Fitting a nanobody to a MerR-type helix-turn-helix domain

A binder at this site has to cover a greasy patch of tryptophan, leucine and valine while satisfying the polar groups around it. Acids, arginines, threonines and exposed backbone all give up water when a protein settles over them, and that is costly without a new partner. The target is an HTH merR-type domain-containing protein from Pseudonocardiaceae, and the binder is a nanobody. Nothing here is measured in a lab: the structures and the effects of mutations are all computed predictions.

Target sequence: MAVKLVSSGVLARELGVTVRTVQHWVADGLIEPDARTAGGHARFDVARVRAELLADRPQARPRPGQG

Starting nanobody: QVQLQESGGGLVQAGGSLRLSCAASERTLSRYNVGWFRQGPGKEREFAAAITRKKDRTYYADSVKGRFTISRDNDKNTVYLQMNSLKPDDTAVYYCAAARVFGLDPGEYDKFISYWGQGTQVTVSS

In silico complex, binder last:
């Protein structure tokens, strides 16, 4: 399956935070984009970011396919 | 698995000071943003202060700005909360929390917390 890359705004919505929060995380090096567009805009794999942020937590459930 | 242990709570008169400590079971606390949350009687748990893992940037709730100071000592694998000018409204159980990131805006501070401490009681009498 192709990896779906999303904008900072979509990532923020998926994670339940503001886009300002995502932008600060990137600026402080706490997460890194998976790619950037030709115009320099960050793109993210939501599943990779979520897994990174939750790596040290008990999994609430396995991630299912897209619902 | 990281275990967090708070200490330094107790009974203090209004205007007094306490220093809380949060120590980790492994020498890994430098890999986390660390924050303090508190829950007063009959209230919801609320954010008090945090320090970031990379640049030691600090954040404070408006209710504690200027009175509380968060700091990190990586050599001792410990984060501190210095609490000055204590008021009865500061009475709460104080929890240490560790996370790879914290949200920066109200309602999102605790979304990604990996570990919680057990809490330490602070009681401020008038």
């Amino acid at each position: 399956m192709a990896v779906k890359l999303v904008s900072s705004g979509v990532l923020a919505r998926e994670l339940g935070v503001t886009v300002r929060t995502v932008q600060h995380w990137v600026a402080d090096g706490l997460i890194e984009p998976d790619a950037r567009t030709a115009g320099g805009h960050a793109r993210f794999d939501v599943a990779r970011v979520r897994a990174e942020l939750l790596a040290d937590r008990p999994q609430a459930r396995p991630r299912p396919g897209q619902g | 698995q990281v275990q967090l242990q708070e200490s330094g709570g107790g009974l203090v008169q209004a205007g007094g000071s306490l220093r809380l400590s949060c120590a980790a079971s492994e020498r890994t606390l430098s890999r986390y943003n660390v924050g303090w949350f508190r829950q007063g009687p009959g209230k919801e748990r609320e954010f008090a202060a945090a320090i970031t893992r990379k640049k030691d940037r600090t954040y404070y709730a408006d209710s504690v700005k200027g009175r509380f100071t968060i700091s990190r000592d990586n050599d001792k694998n410990t984060v501190y909360l210095q609490m000055n000018s204590l008021k009865p409204d500061d009475t709460a159980v104080y929890y240490c929390a560790a996370a790879r990131v914290f949200g920066l805006d109200p309602g999102e501070y605790d979304k990604f917390i990996s570990y919680w401490g057990q809490g330490t009681q602070v009681t401020v009498s008038s």

Residues are numbered sequentially along each chain, with no antibody numbering scheme. The nanobody's CDR3 loop makes most of the starting interface. Its Val101 and Phe112 lie against target Trp25 and Leu53, while its Arg100 and Asp105 form salt bridges with target Asp56 and Arg20, respectively. CDR2 meets the target from Asp28 to Leu30. Each mutant is built on the best design so far and compared with it.

The predicted effect of Arg100→Lys + Asp105→Glu on binding is neutral. Both CDR3 swaps conserve charge, and the salt bridges to target Asp56 and Arg20 survive. Lys100 gains contact with target Leu53, while position 105 loses its hydrogen bond to target Thr18. The starting design stays.

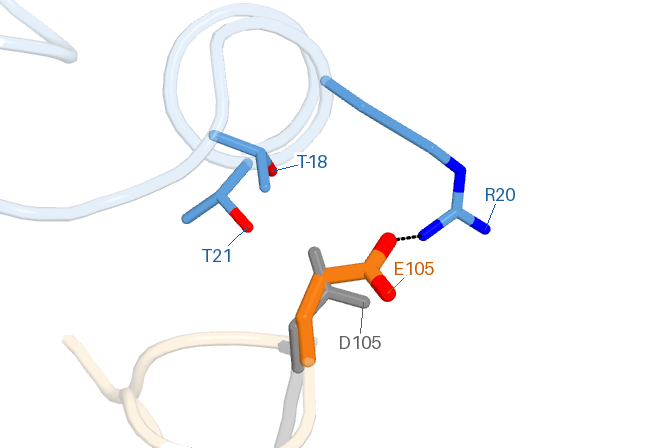
Asp105→Glu beside target Thr18, Arg20 and Thr21, with the old side chain in gray, the new one in orange and target residues in blue. Only one of the repeated predictions is pictured each time, with dashes for its possible hydrogen bonds; the discussion ignores those that don't recur across predictions.

Here Arg100→Lys + Leu104→Gly sharply lowers predicted binding, and the complex cannot be modelled with confidence. Binder Leu104 normally rests on target Thr21 and His24. Since Lys100 is tolerated in the previous mutant, suspicion falls on glycine, which removes that packing and makes the loop more flexible.

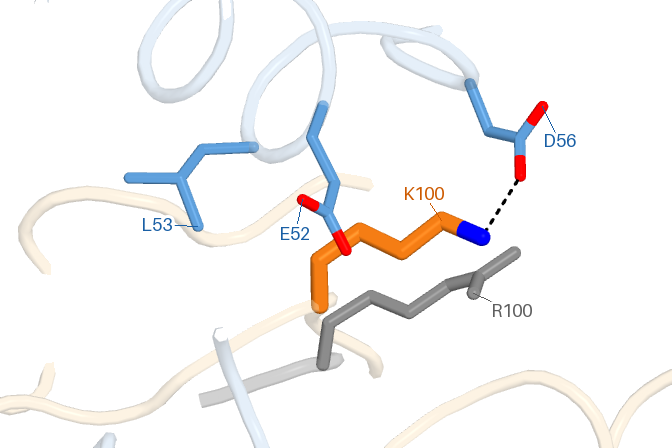
Arg100→Lys near target Glu52, Leu53 and Asp56.

Engineered into the starting design, Lys55→Arg + Glu108→Asp is predicted to loosen binding. Binder Lys55 only grazes the target, but Glu108 hydrogen-bonds to target Thr21 and the backbone of Thr18. Aspartate, one carbon shorter, may not reach them, though there is no reliable structure to check.

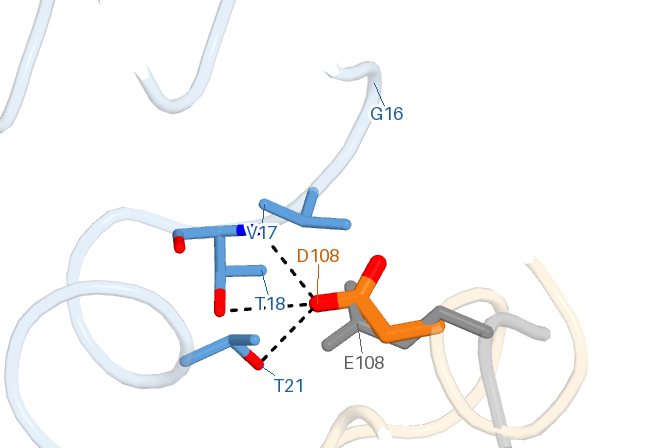
Glu108→Asp with target Gly16, Val17, Thr18 and Thr21.

The computed effect of Arg100→Lys + Asp105→Gly on binding is detrimental, and the nanobody's placement becomes uncertain. Lys100 does no evident harm alongside Glu105, so the comparison points to Gly105, which has no acid to offer target Arg20.

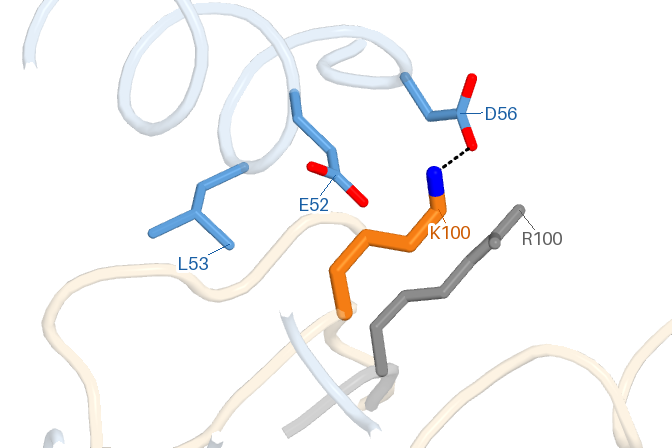
Arg100→Lys alongside target Glu52, Leu53 and Asp56.

Here Gly103→Tyr + Phe112→Leu greatly lowers expected binding, leaving no trustworthy model of the complex. Binder Phe112 nestles among target Leu15, Val17, Trp25 and Leu53, a space leucine may fill poorly. Tyrosine could also crowd the spot where binder Gly103 skims target Thr21 and Trp25.

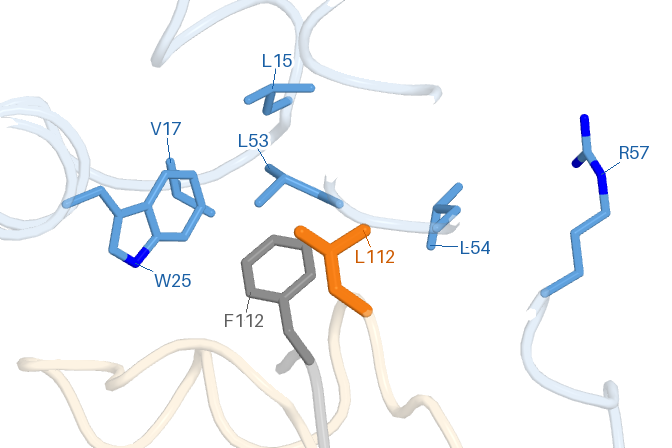
Phe112→Leu among target Leu15, Val17, Trp25 and Leu53.

Built into the starting design, Val101→Leu + Tyr115→Lys loosens predicted binding severely. Binder Val101 fits against target Trp25, Leu30 and Leu53, while Tyr115 lies on target Asp56 and hydrogen-bonds to its backbone. Extra bulk at one position or the lost ring at the other could be responsible, but no dependable structure emerges.

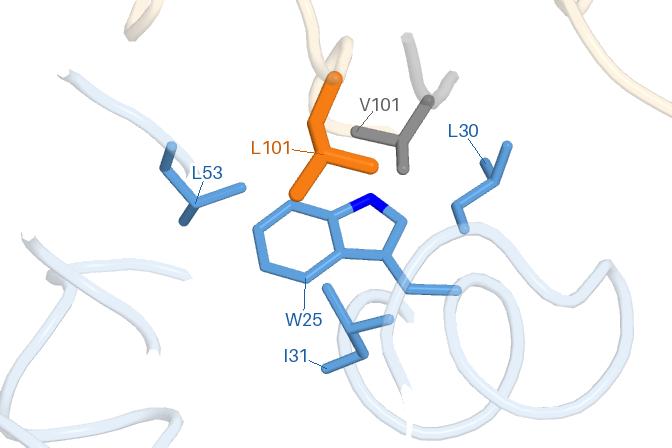
Val101→Leu near target Trp25, Leu30 and Leu53.

The predicted effect of Thr52→Gln + Asp105→Glu on binding is favorable. In CDR2, Thr52 has no steady partner, whereas the longer glutamine hydrogen-bonds to target Asp28 and touches Leu30. Binder Phe112 also picks up target Leu54. In exchange, Glu105 holds target Thr18 but loses the Arg20 salt bridge, and binder Arg53 slips away from target Leu30. Glutamine's reach is a plausible source of the gain, though it is not tested alone. Both mutations are carried forward.

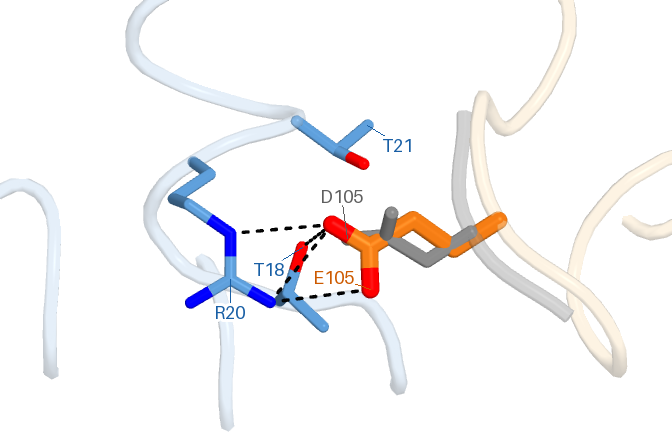
Asp105→Glu with target Thr18, Arg20 and Thr21.

Here Arg57→His + Arg100→Lys keeps predicted binding steady. Binder position 57 trades its salt bridge with target Asp28 for simple packing, and Lys100 reproduces arginine's contacts with target Leu53 and Asp56. The Asp28 bridge seems dispensable, but with no gain the pair is set aside.

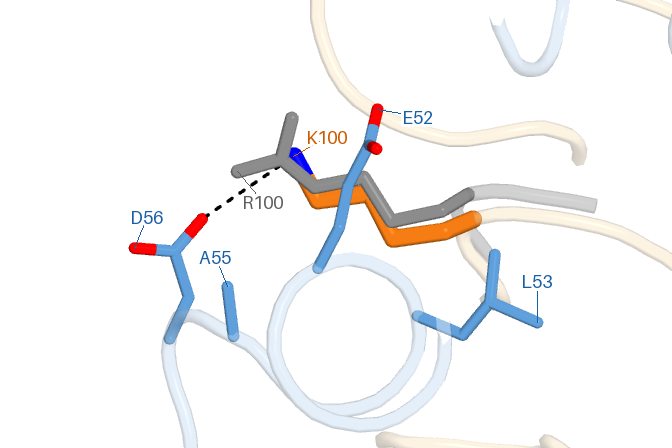
Arg100→Lys beside target Glu52, Leu53, Ala55 and Asp56.

Engineered into the best design so far, Arg57→His + Tyr59→Met preserves modelled binding. Binder His57 now only brushes target Asp28, and Met59 has no lasting contact. This edge of CDR2 again looks forgiving, and again nothing is kept.

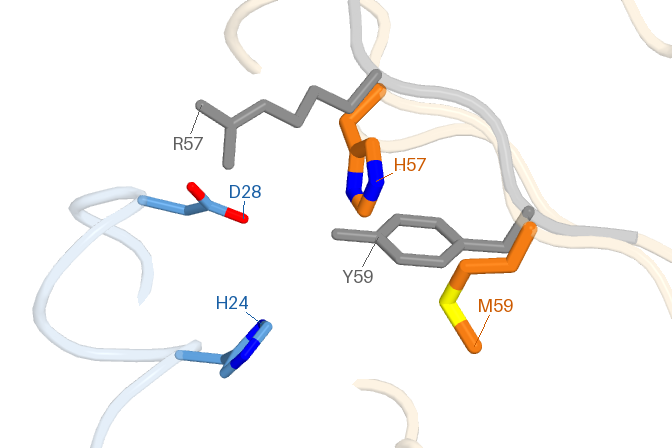
Arg57→His + Tyr59→Met near target His24 and Asp28.

The computed effect of Leu104→Phe + Phe112→Tyr on binding is detrimental. Phe104 adds contact with target Trp25, and Tyr112 hydrogen-bonds to the backbone of target Leu15 but loses Val17. Binder Glu105 also drops its hydrogen bond to target Thr18. The larger side chains may disturb the fit by more than their new contacts repay.

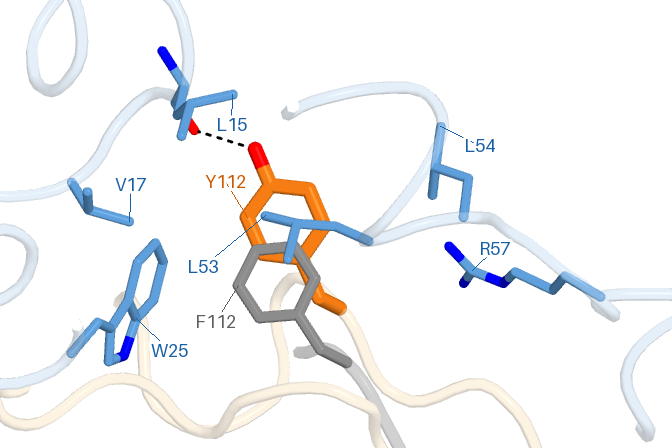
Phe112→Tyr among target Leu15, Val17, Trp25 and Leu53.

Here Arg53→Leu + Phe112→Arg lowers predicted binding steeply, with no convincing bound arrangement. Binder Arg53 has only a glancing contact with target Leu30 at this stage. The likelier cause is Arg112, which would put a charge in the hydrophobic cluster that phenylalanine occupies.

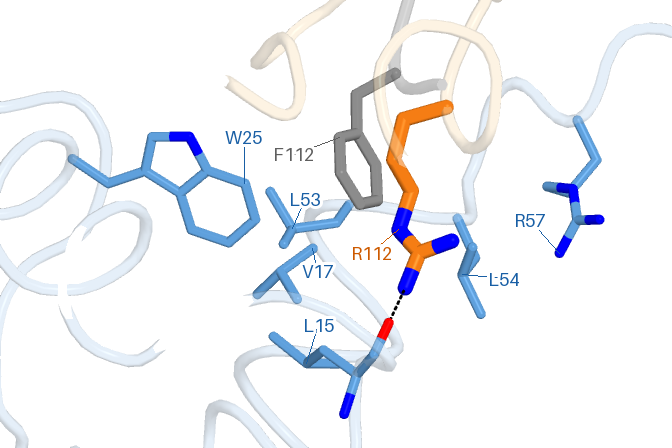
Phe112→Arg with target Leu15, Val17, Trp25 and Leu53.

Added to the best design so far, Asn33→Tyr + Val101→Leu is expected to loosen binding. Position 33 in CDR1 hardly meets target Leu30 before or after. Leu101 keeps target Trp25 and Leu53 and adds Leu30, yet binder Gln52 loses target Asp28 and Phe112 loses target Leu54. The added bulk may nudge these neighbors out of place.

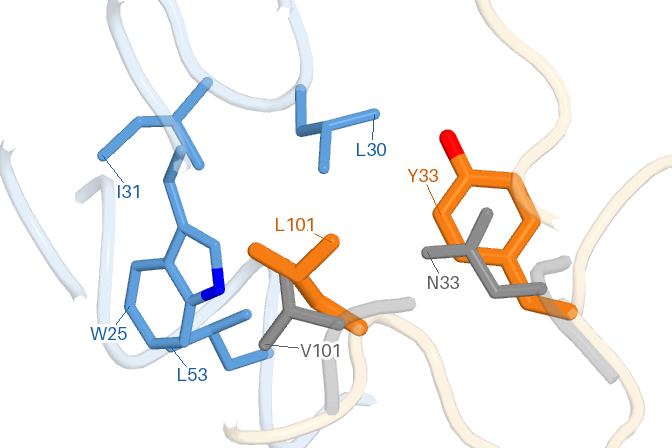
Asn33→Tyr + Val101→Leu near target Trp25, Leu30 and Leu53.

The predicted effect of Leu104→Asp + Phe112→Ile on binding is unfavorable. Asp104 forms a salt bridge with target Arg20 and a hydrogen bond with His24, but Ile112 retains only Trp25 from the target's hydrophobic cluster. The nanobody shifts, and its Gln52 loses its contacts. The new polar bonds apparently cannot make up for the lost packing.

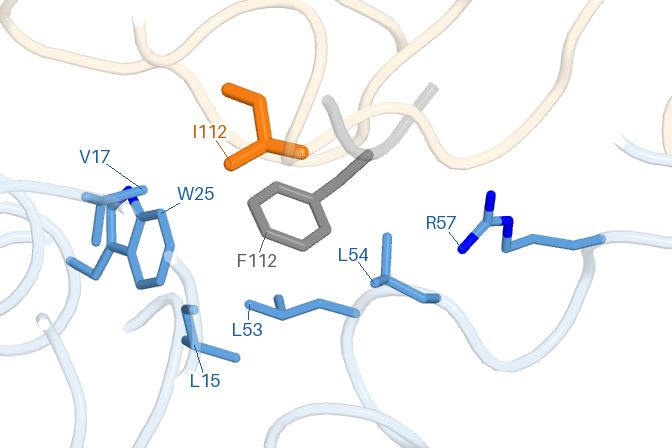
Phe112→Ile among target Leu15, Val17, Trp25, Leu53 and Leu54.

Here Lys54→Thr + Phe102→Thr drastically lowers computed binding. Binder Lys54 hydrogen-bonds to the backbone of target Gly29, and Phe102 uses its own backbone to bond with target Trp25. Threonine could in principle keep the latter bond, and without a reliable structure the contacts do not explain so large a drop.

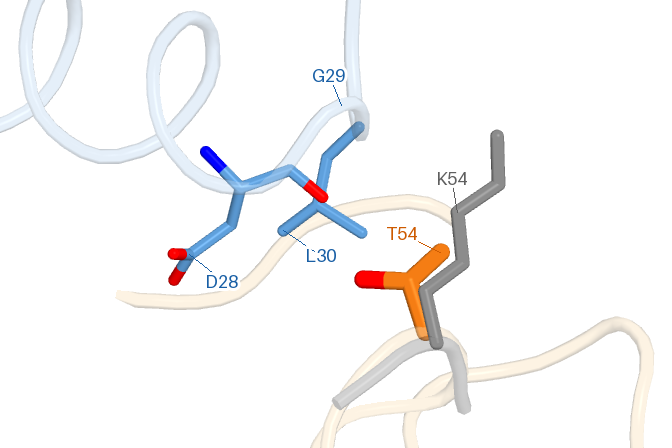
Lys54→Thr, laid onto the earlier design's pose, beside target Asp28, Gly29 and Leu30.

Engineered into the best design so far, Asn33→Ser + Arg100→Lys tightens predicted binding. Ser33 makes no steady target contact, and Lys100 keeps target Leu53 and Asp56. The visible change is in CDR2, where Arg53 and Lys54 settle onto target Leu30 as hydrogen bonds to target Asp28 and Gly29 disappear. Since Lys100 brings no gain in earlier pairs, the small serine may be helping indirectly. Both mutations are kept.

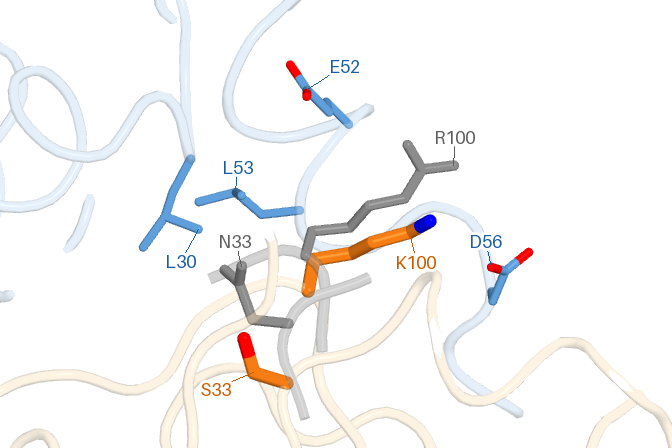
Asn33→Ser + Arg100→Lys with target Leu30, Glu52, Leu53 and Asp56.

The modelled effect of Lys100→Tyr + Gly103→Met on binding is strongly detrimental, and the nanobody cannot be placed reliably. Tyrosine cannot form lysine's salt bridge with target Asp56. Methionine, like tyrosine before it at 103, may be too large for the space beside target Thr21 and Trp25.

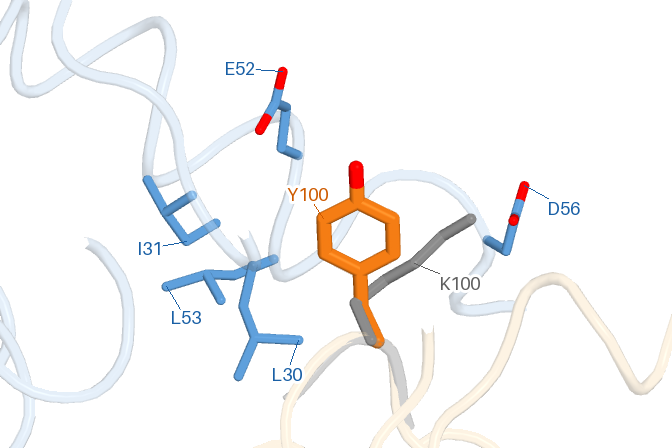
Lys100→Tyr near target Leu30, Leu53 and Asp56.

Here Leu104→Ile + Asp110→Thr raises predicted binding. Ile104 keeps the packing against target Thr21 and His24 and extends it to Arg20, though a backbone hydrogen bond to Thr21 goes. Binder Asp110 only grazes target Arg57, and Thr110 has no regular partner. Isoleucine's branching may suit this helix better, but removing the acid could also contribute. Both are carried forward.

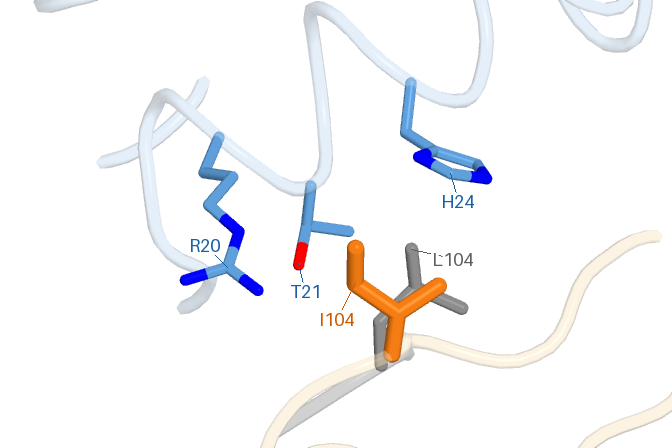
Leu104→Ile against target Arg20, Thr21 and His24.

That mutant is the best design overall, carrying Asn33→Ser + Thr52→Gln + Arg100→Lys + Leu104→Ile + Asp105→Glu + Asp110→Thr. Its predicted binding is far better than the starting design's, and its interface is modelled with moderate confidence.

Final nanobody: QVQLQESGGGLVQAGGSLRLSCAASERTLSRYSVGWFRQGPGKEREFAAAIQRKKDRTYYADSVKGRFTISRDNDKNTVYLQMNSLKPDDTAVYYCAAAKVFGIEPGEYTKFISYWGQGTQVTVSS

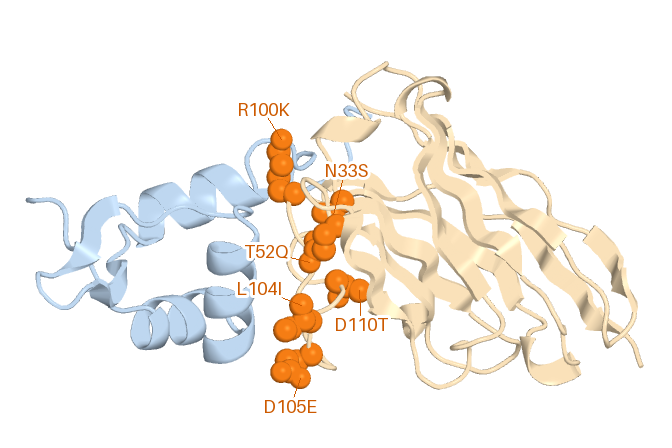
The whole final complex, with the target in pale blue, the binder in pale orange and side chains that differ from the start as orange spheres.

The predictions favor a binder that covers the target's Trp25 patch with closely fitted CDR3 side chains: phenylalanine at 112, valine at 101 and an aliphatic residue such as isoleucine at 104, with glycine left at 103. Around these, they favor a positive charge at 100 for target Asp56, an acid at 105 near target Thr18 and Arg20, and glutamate at 108 for target Thr18 and Thr21. Binder Lys54, Phe102 and Tyr115 look worth keeping, and Gln52 with a small residue at 33 seems to suit the edge by target Leu30. Binder positions 57 and 59 have more latitude.

Because the mutations come in pairs, each preference is an inference. Even so, the predictions argue against replacing the phenylalanine at 112, adding bulk at 101 or 103, shortening the acid at 108, or stripping 104 or 105 down to glycine.